# Designing a nanobody against the bacterial addiction module toxin RelE

Target, RelE: MRVISRKILRDFYSIPKYSDSKIPIEVWFKETSKAFWKSPSDIKEKYRNASFLKDNRIIFNIHGNKYRLIVKIHYNLQTVFIRFIGTHEQYDKIDAEVI

Starting nanobody, numbered sequentially along the chain: EVQLVESGGGLVQPGGSLRLSCAASGRIDGVEFVGWYRQAPGKGRELVAGINLEYGTTGYADSVKGRFTISRDNAKNTLYLQMNSLRPEDTAVYYCAFVKYLVVRGKYEVYIYWGQGTLVTVSS

Backbone model:
């Protein structure tokens, strides 16, 4: 699927205190970029711990429970929009359903 | 702009086959996704089959998997849909789409180019 944008991910893991997110984020990015997900079921097969919200929003756990990645998916366009990447503490300060 | 012209639709009996073609012209540089969509009466357009052009990944709707094959001729800028073992439920207007992702004023924009559609009718 087309991931918009890789820049948001690179900017995050380039911050020294988040550098341990680099490899897990790149693994997620590579898997997602090559994927053809048609529905939430296809994602659940690969990411059993992902949370599914309304309006095709998905919360991924990155590097165990340390990081949260929020996306919005357009299955018909095979496009994934990155809405948020951060620590679980940063996640607690935002509204995942609207970000 | 991208111009798309579909062809190959028609009336076919159940179990029959059709091959749809989508000829693309114009500014096709930067197209990253191509697909076939269909719209049955009273329903929205659904993705039937697609190709991610960066990775070559193909995918199909579950309802057509194993019966339909998407392919592309890069030299002719033509997208195909081979439809085998056709069923009455496959009756729809079929559309090809070419999708670009552009950066405009520092923001990502998604541009979708549609053909006019080609009617496929599967009936005894």
């Amino acid at each position: 699927m087309r991931v918009i944008s890789r820049k948001i991910l690179r900017d995050f893991y380039s911050i020294p205190k988040y550098s341990d997110s680099k490899i897990p984020i790149e693994v997620w990015f590579k898997e997602t970029s090559k994927a053809f997900w048609k529905s939430p079921s296809d994602i659940k097969e690969k990411y059993r711990n992902a949370s599914f919200l309304k309006d095709n929003r998905i919360i991924f756990n990155i590097h165990g429970n340390k990081y949260r990645l929020i996306v919005k998916i357009h299955y018909n366009l095979q496009t994934v929009f990155i809405r948020f990447i951060g620590t679980h503490e940063q996640y607690d300060k935002i509204d995942a359903e609207v970000i | 702009e991208v111009q798309l012209v579909e062809s190959g639709g028609g009336l076919v009996q159940p179990g029959g086959s059709l091959r749809l073609s989508c000829a693309a012209s114009g500014r096709i540089d930067g197209v990253e996704f191509v697909g076939w969509y269909r719209q049955a009466p009273g329903k929205g357009r659904e993705l039937v089959a697609g190709i991610n052009l960066e990775y070559g990944t193909t995918g199909y709707a579950d309802s057509v998997k194993g019966r339909f094959t998407i392919s592309r001729d890069n030299a002719k800028n033509t997208l195909y849909l081979q439809m085998n073992s056709l069923r009455p439920e496959d009756t729809a207007v079929y559309y090809c789409a070419f999708v670009k992702y552009l950066v405009v004023r520092g923001k990502y924009e998604v541009y979708i180019y549609w053909g006019q559609g080609t009617l496929v009718t599967v009936s005894s």

Every structure and outcome here is computed from a predicted interface, and none is measured.

## Round 1

The nanobody's Phe33 goes to Thr, Gly50 to Arg and Tyr108 to Arg. Phe33 lies against target Phe36 and Gln78, Gly50 grazes target Phe36, and Tyr108 covers target Ile4 and Ser5. Together, the swaps appear to disfavor predicted binding strongly. No reliable pose emerges, so the cause stays open, though arginine may be awkward beside the target's basic N-terminal stretch.

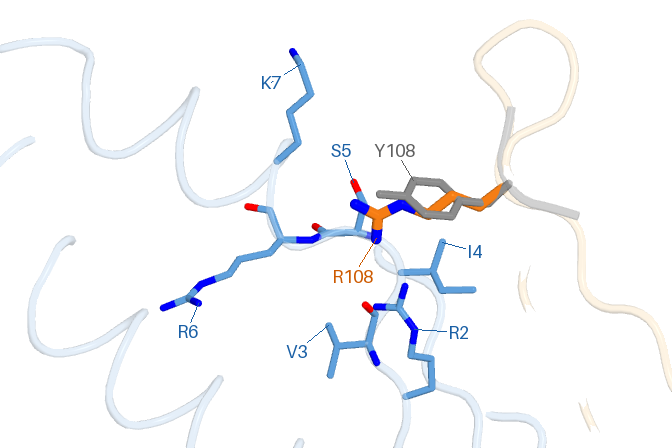
Tyr108 to Arg, overlaid on the earlier pose near target Arg2 through Lys7, with the old side chain gray, the new one orange and target residues blue. In every panel, a dashed line is a polar contact in that particular model; the text follows the consensus of the predictions, so the two can differ.

## Round 2

In CDR2, Ile51 goes to Arg, Thr58 to Leu and Gly59 to Arg. Ile51 has no persistent target contact, and the other two brush target Phe36. This variant is a drop, predicted to bind far worse. Its placement is uncertain; crowding around that target ring is one possibility.

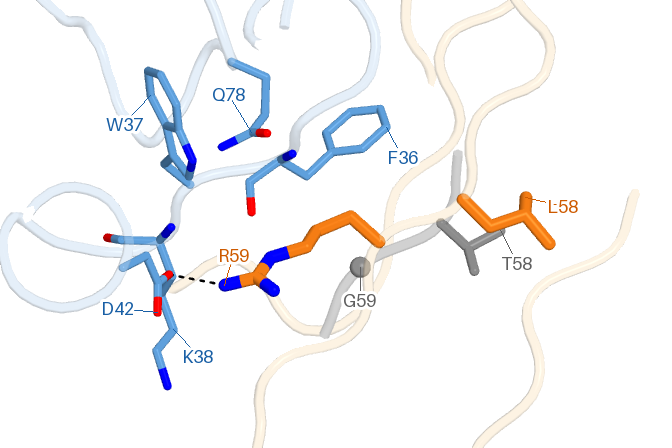
Gly59 to Arg and Thr58 to Leu, with target Phe36, Trp37 and Lys38.

## Round 3

Tyr108, the CDR3 ring over target Ile4 and Ser5, goes to Asp. Predicted affinity increases, and the variant becomes the incumbent. Asp108 keeps the Ile4 contact and gives up Ser5. A negative charge may suit the basic surroundings, although no new salt bridge appears.

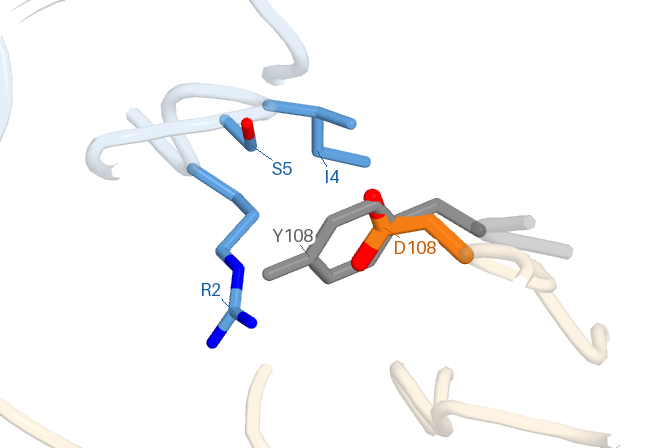
Tyr108 to Asp, with target Arg2, Ile4 and Ser5.

## Round 4

Phe33 goes to Asn and Tyr55 to Ala. The first contacts target Phe36 and Gln78, the second target Ser33 and Lys34. In this binder, the pair sharply reduces modelled binding.

Asn33 hydrogen-bonds to the backbone of target Leu77 and Gln78, while Ala55 only skims target Ser33. Despite some new packing elsewhere, framework Arg45 and Leu47 lose their backbone hydrogen bonds to target Asn76, which may be the greater cost.

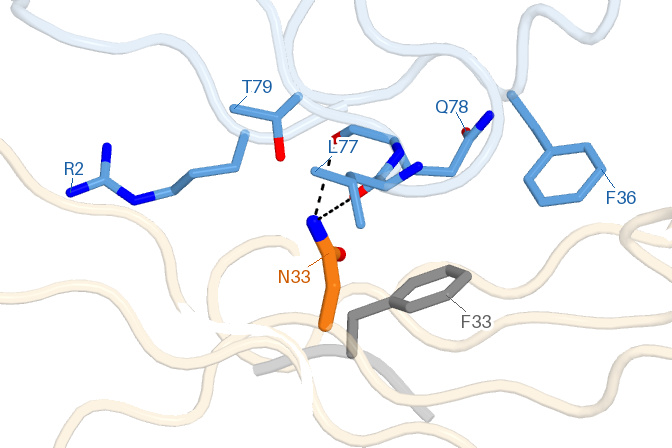
Phe33 to Asn, with target Phe36, Leu77 and Gln78.

## Round 5

Phe33 goes to His, Gly59 to Ala and Tyr101 to Lys. The first two sit by target Phe36. Tyr101 rests against target Arg2 and Thr79, hydrogen-bonding to Thr79 and the Leu77 backbone. Taken together, these appear to disfavor computed binding heavily, and no dependable pose remains. Lysine would put like charge beside target Arg2, but any of the swaps could be responsible.

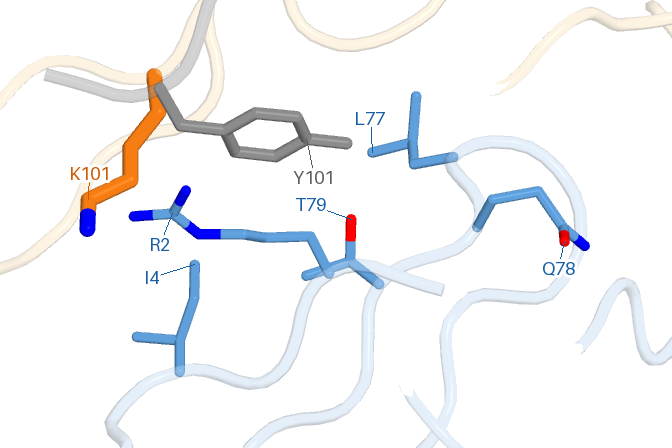
Tyr101 to Lys, overlaid on the earlier pose with target Arg2, Leu77 and Thr79.

## Round 6

Tyr55 goes to Ala, Val99 to Ile and Ile112 to Val. Tyr55 leans on target Ser33 and Lys34, Val99 has no regular partner, and Ile112 meets target Leu77. The variant is a keeper, expected to bind better, and all three swaps carry forward.

Ile99 now reaches target Leu77 as Val112 eases away, and Leu47 gains target Gln78. Ala55 makes only glancing contact. Redistributing hydrophobic bulk around Leu77 may help, but no swap earns the credit alone.

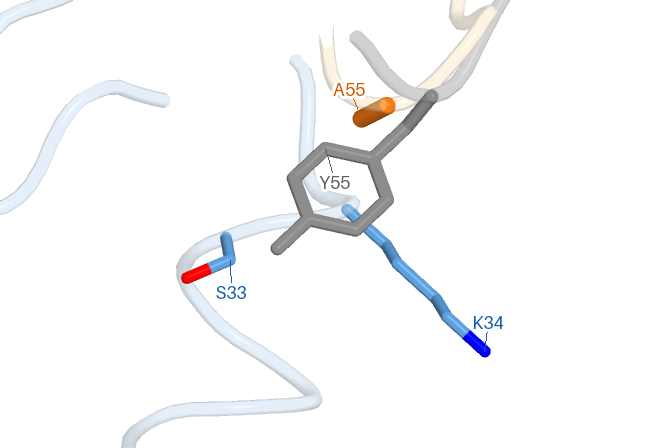
Tyr55 to Ala, with target Ser33 and Lys34.

## Round 7

Ile28 goes to Leu, Val104 to Ile and Val110 to Ile. Only Val110 reaches the target, lightly, at Ile4 and Phe81. Predicted affinity is about maintained, and the incumbent stays. Ile110 sits more fully against both residues, the other two remain out of contact, and Thr57 loses target Phe36. The gain and loss may cancel.

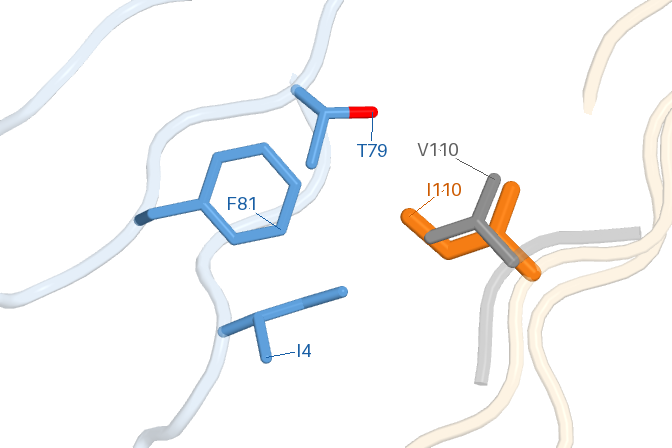
Val110 to Ile, with target Ile4, Thr79 and Phe81.

## Round 8

Gly59 goes to Phe, Tyr101 to Trp and Asp108 to Leu. Gly59 borders target Phe36, Tyr101 engages target Arg2, Leu77 and Thr79, and Asp108 touches target Ile4. The combination greatly reduces predicted binding. With no trustworthy pose, I can only suspect the added bulk at 59 or the missing tyrosine hydroxyl.

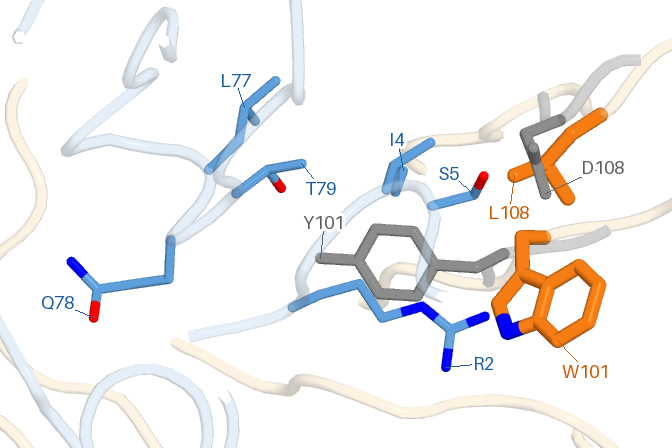
Tyr101 to Trp and Asp108 to Leu, overlaid on the earlier pose with target Arg2, Ile4 and Thr79.

## Round 9

Thr57 goes to Asp, Tyr101 to Asp and Asp108 to Glu. Thr57 hydrogen-bonds to the target's Lys34 backbone and contacts its Phe36. Tyr101 bonds to target Leu77 and Thr79, and Asp108 meets target Ile4. As a set, these appear to disfavor modelled binding strongly.

Asp101 forms a salt bridge with target Arg2, but Glu32 loses its own. The hydrogen bonds from 57 and 101 vanish, while Glu108 spreads over target Ile4, Ser5 and Phe81. Extra charge seems a poor substitute for those bonds.

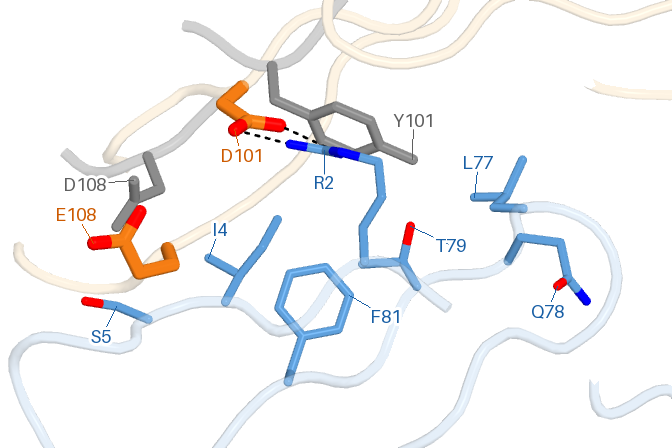
Tyr101 to Asp and Asp108 to Glu, with target Arg2, Ile4 and Thr79.

## Round 10

Phe33, against target Phe36 and Gln78, goes to Asn, and Glu109, with no stable contact, goes to Lys. This one is a drop, with much weaker binding predicted.

Asn33 keeps both neighbors, and Lys109 finds no partner. Asn52 gains hydrogen bonds to the backbone of target Ser33 and Ala35, but Arg45 and Leu47 again release target Asn76, suggesting an unfavorable shift in seating.

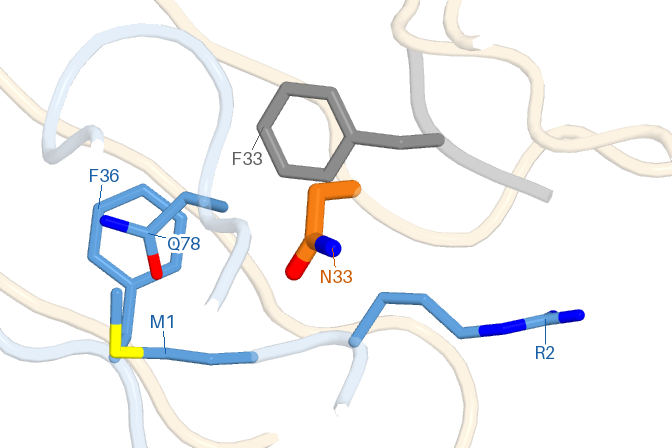
Phe33 to Asn, with target Arg2, Phe36 and Gln78.

## Round 11

Gly59, at the edge of target Phe36, goes to Met. Computed affinity falls steeply, and the complex has no convincing pose. This isolates a position changed in rounds 2, 5 and 8. There may be no room for a side chain, or the backbone may need glycine's flexibility.

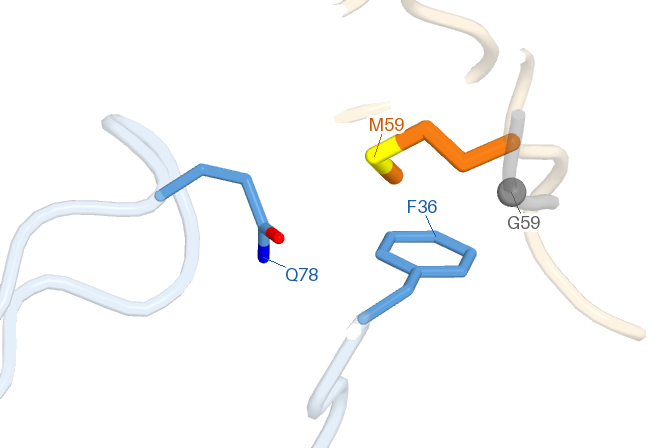
Gly59 to Met, with target Phe36 and Gln78.

## Round 12

Thr57 goes to Glu and Gly59 to Leu. Both adjoin target Phe36, and Thr57 bonds to the target's Lys34 backbone. Here the pair severely reduces predicted binding, leaving the pose unresolved. Losing the glycine could suffice, so we learn little about Glu57.

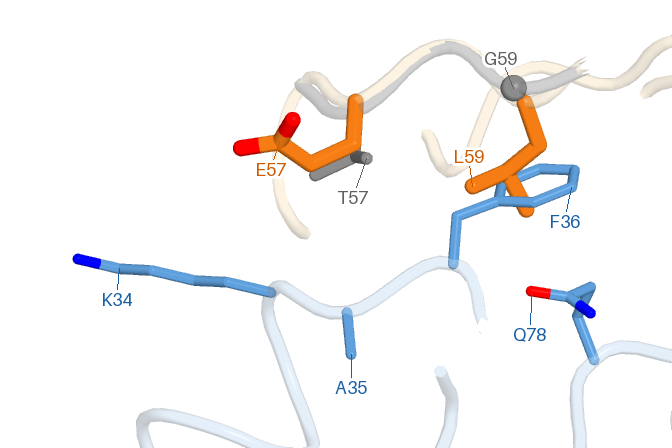
Gly59 to Leu and Thr57 to Glu, overlaid on the earlier pose with target Lys34 and Phe36.

## Round 13

Phe33 goes to Asn and Glu54 to Val. Phe33 still contacts target Phe36 and Gln78, and Glu54 has no lasting partner. Together they appear to favor predicted binding, and both enter the incumbent.

Asn33 hydrogen-bonds to the target's Gln78 backbone, and this time the Asn76 bonds survive. Glu32 adds packing against target Arg2, Val110 settles against target Phe81, and Thr57 trades target Phe36 for Lys34. Val54 stays clear of the target, so contacts don't explain why Asn33 fares differently in this company.

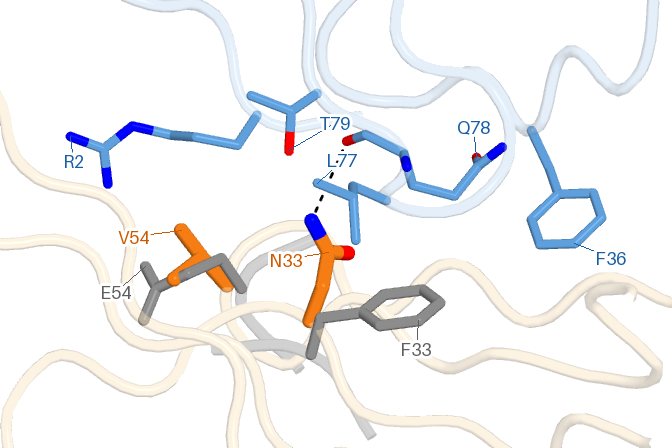
Phe33 to Asn and Glu54 to Val, with target Phe36, Leu77 and Gln78 near position 33.

## Round 14

Thr57, which lies against target Lys34 and bonds to its backbone, goes to Gly. The variant is a drop, expected to bind far worse. Gly57 scarcely reaches Lys34, and Tyr101 loses its bond to the target's Leu77 backbone. Threonine's hydroxyl and branched shape probably help steady the wider interface.

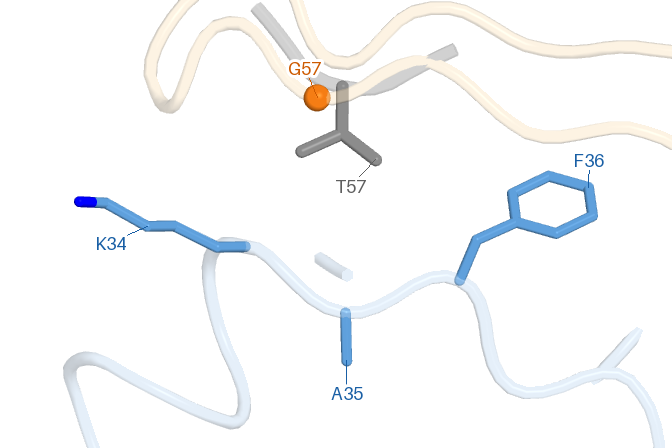
Thr57 to Gly, with target Lys34, Ala35 and Phe36.

## Round 15

Asn33 goes back to Phe, Val110 to Ile and Val112 to Met. They currently meet the target's Gln78 backbone, Phe81 and Leu77, respectively. Against the incumbent, predicted affinity decreases sharply.

Phe33 regains target Phe36 but forfeits the hydrogen bond. Ile110 spans target Ile4, Leu77, Thr79 and Phe81, and Met112 stays on Leu77. Glu32 loses packing against target Arg2, as does Tyr101 against target Ile4. Since Ile110 was tolerated in round 7, the other swaps are likelier suspects.

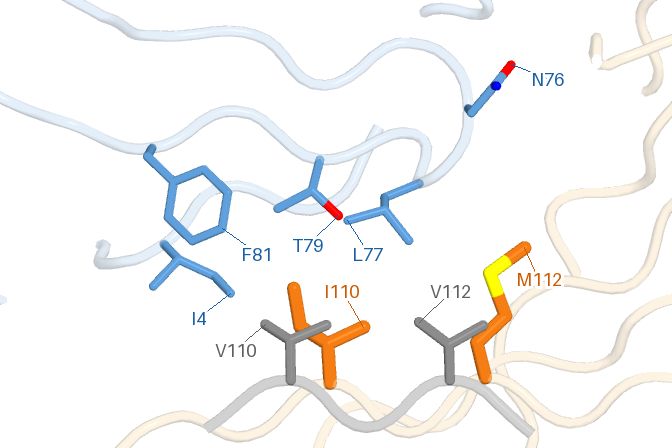
Val110 to Ile and Val112 to Met, with target Ile4, Leu77 and Phe81.

## Round 16

Val112, in contact with target Leu77, goes to Leu. In this binder, the swap greatly reduces modelled binding.

Leu112 keeps that contact, but Asn33 loses its hydrogen bond to target Gln78, and Arg45 and Leu47 lose theirs to target Asn76. Asn52 bonds to target Ser33 and Ala35, as in round 10. The longer side chain probably nudges the nanobody out of register.

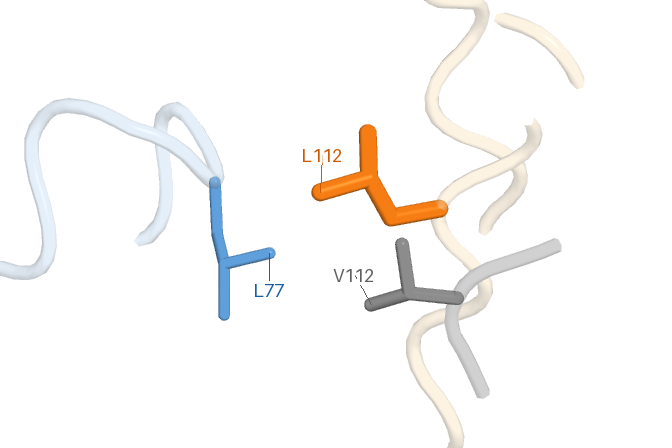
Val112 to Leu, with target Leu77.

## What RelE wants from a binder

The best design comes from round 13 and carries Asn33, Val54, Ala55, Ile99, Asp108 and Val112. It is predicted to bind far better than the start, with a confidently modelled interface.

Final nanobody: EVQLVESGGGLVQPGGSLRLSCAASGRIDGVENVGWYRQAPGKGRELVAGINLVAGTTGYADSVKGRFTISRDNAKNTLYLQMNSLRPEDTAVYYCAFIKYLVVRGKDEVYVYWGQGTLVTVSS

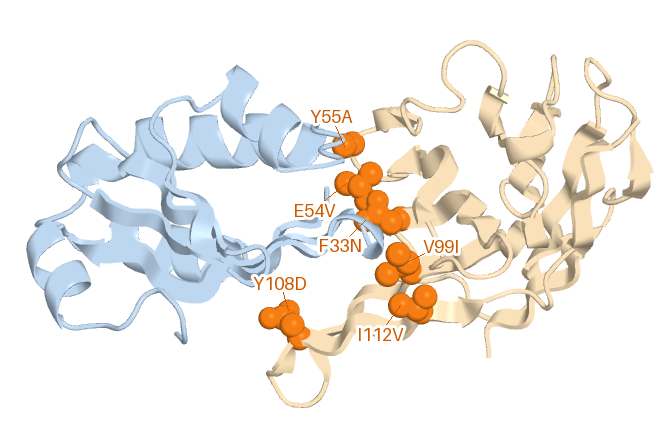
The final complex, target pale blue and nanobody pale orange, with side chains that differ from the start as orange spheres.

The predictions favor a binder seated on the target's Asn76 to Thr79 segment. Framework Tyr37, Arg45 and Leu47 hydrogen-bond to Asn76, and Tyr101 to Leu77 and Thr79. Asn33 adds a bond to Gln78, though it appears in an improved design only alongside Val54. Target Leu77 and Phe81 suit compact hydrophobic partners, here Ile99, Val110 and Val112.

Around that core, the models favor Thr57 against target Lys34, glycine at 59 and aspartate at 108, with Glu32 and Asp62 pairing with target Arg2 and Lys38. They argue against a side chain at 59, leucine at 112 and anything that loosens the hold on target Asn76. Replacing Tyr101 also looks risky, although it was never tested alone.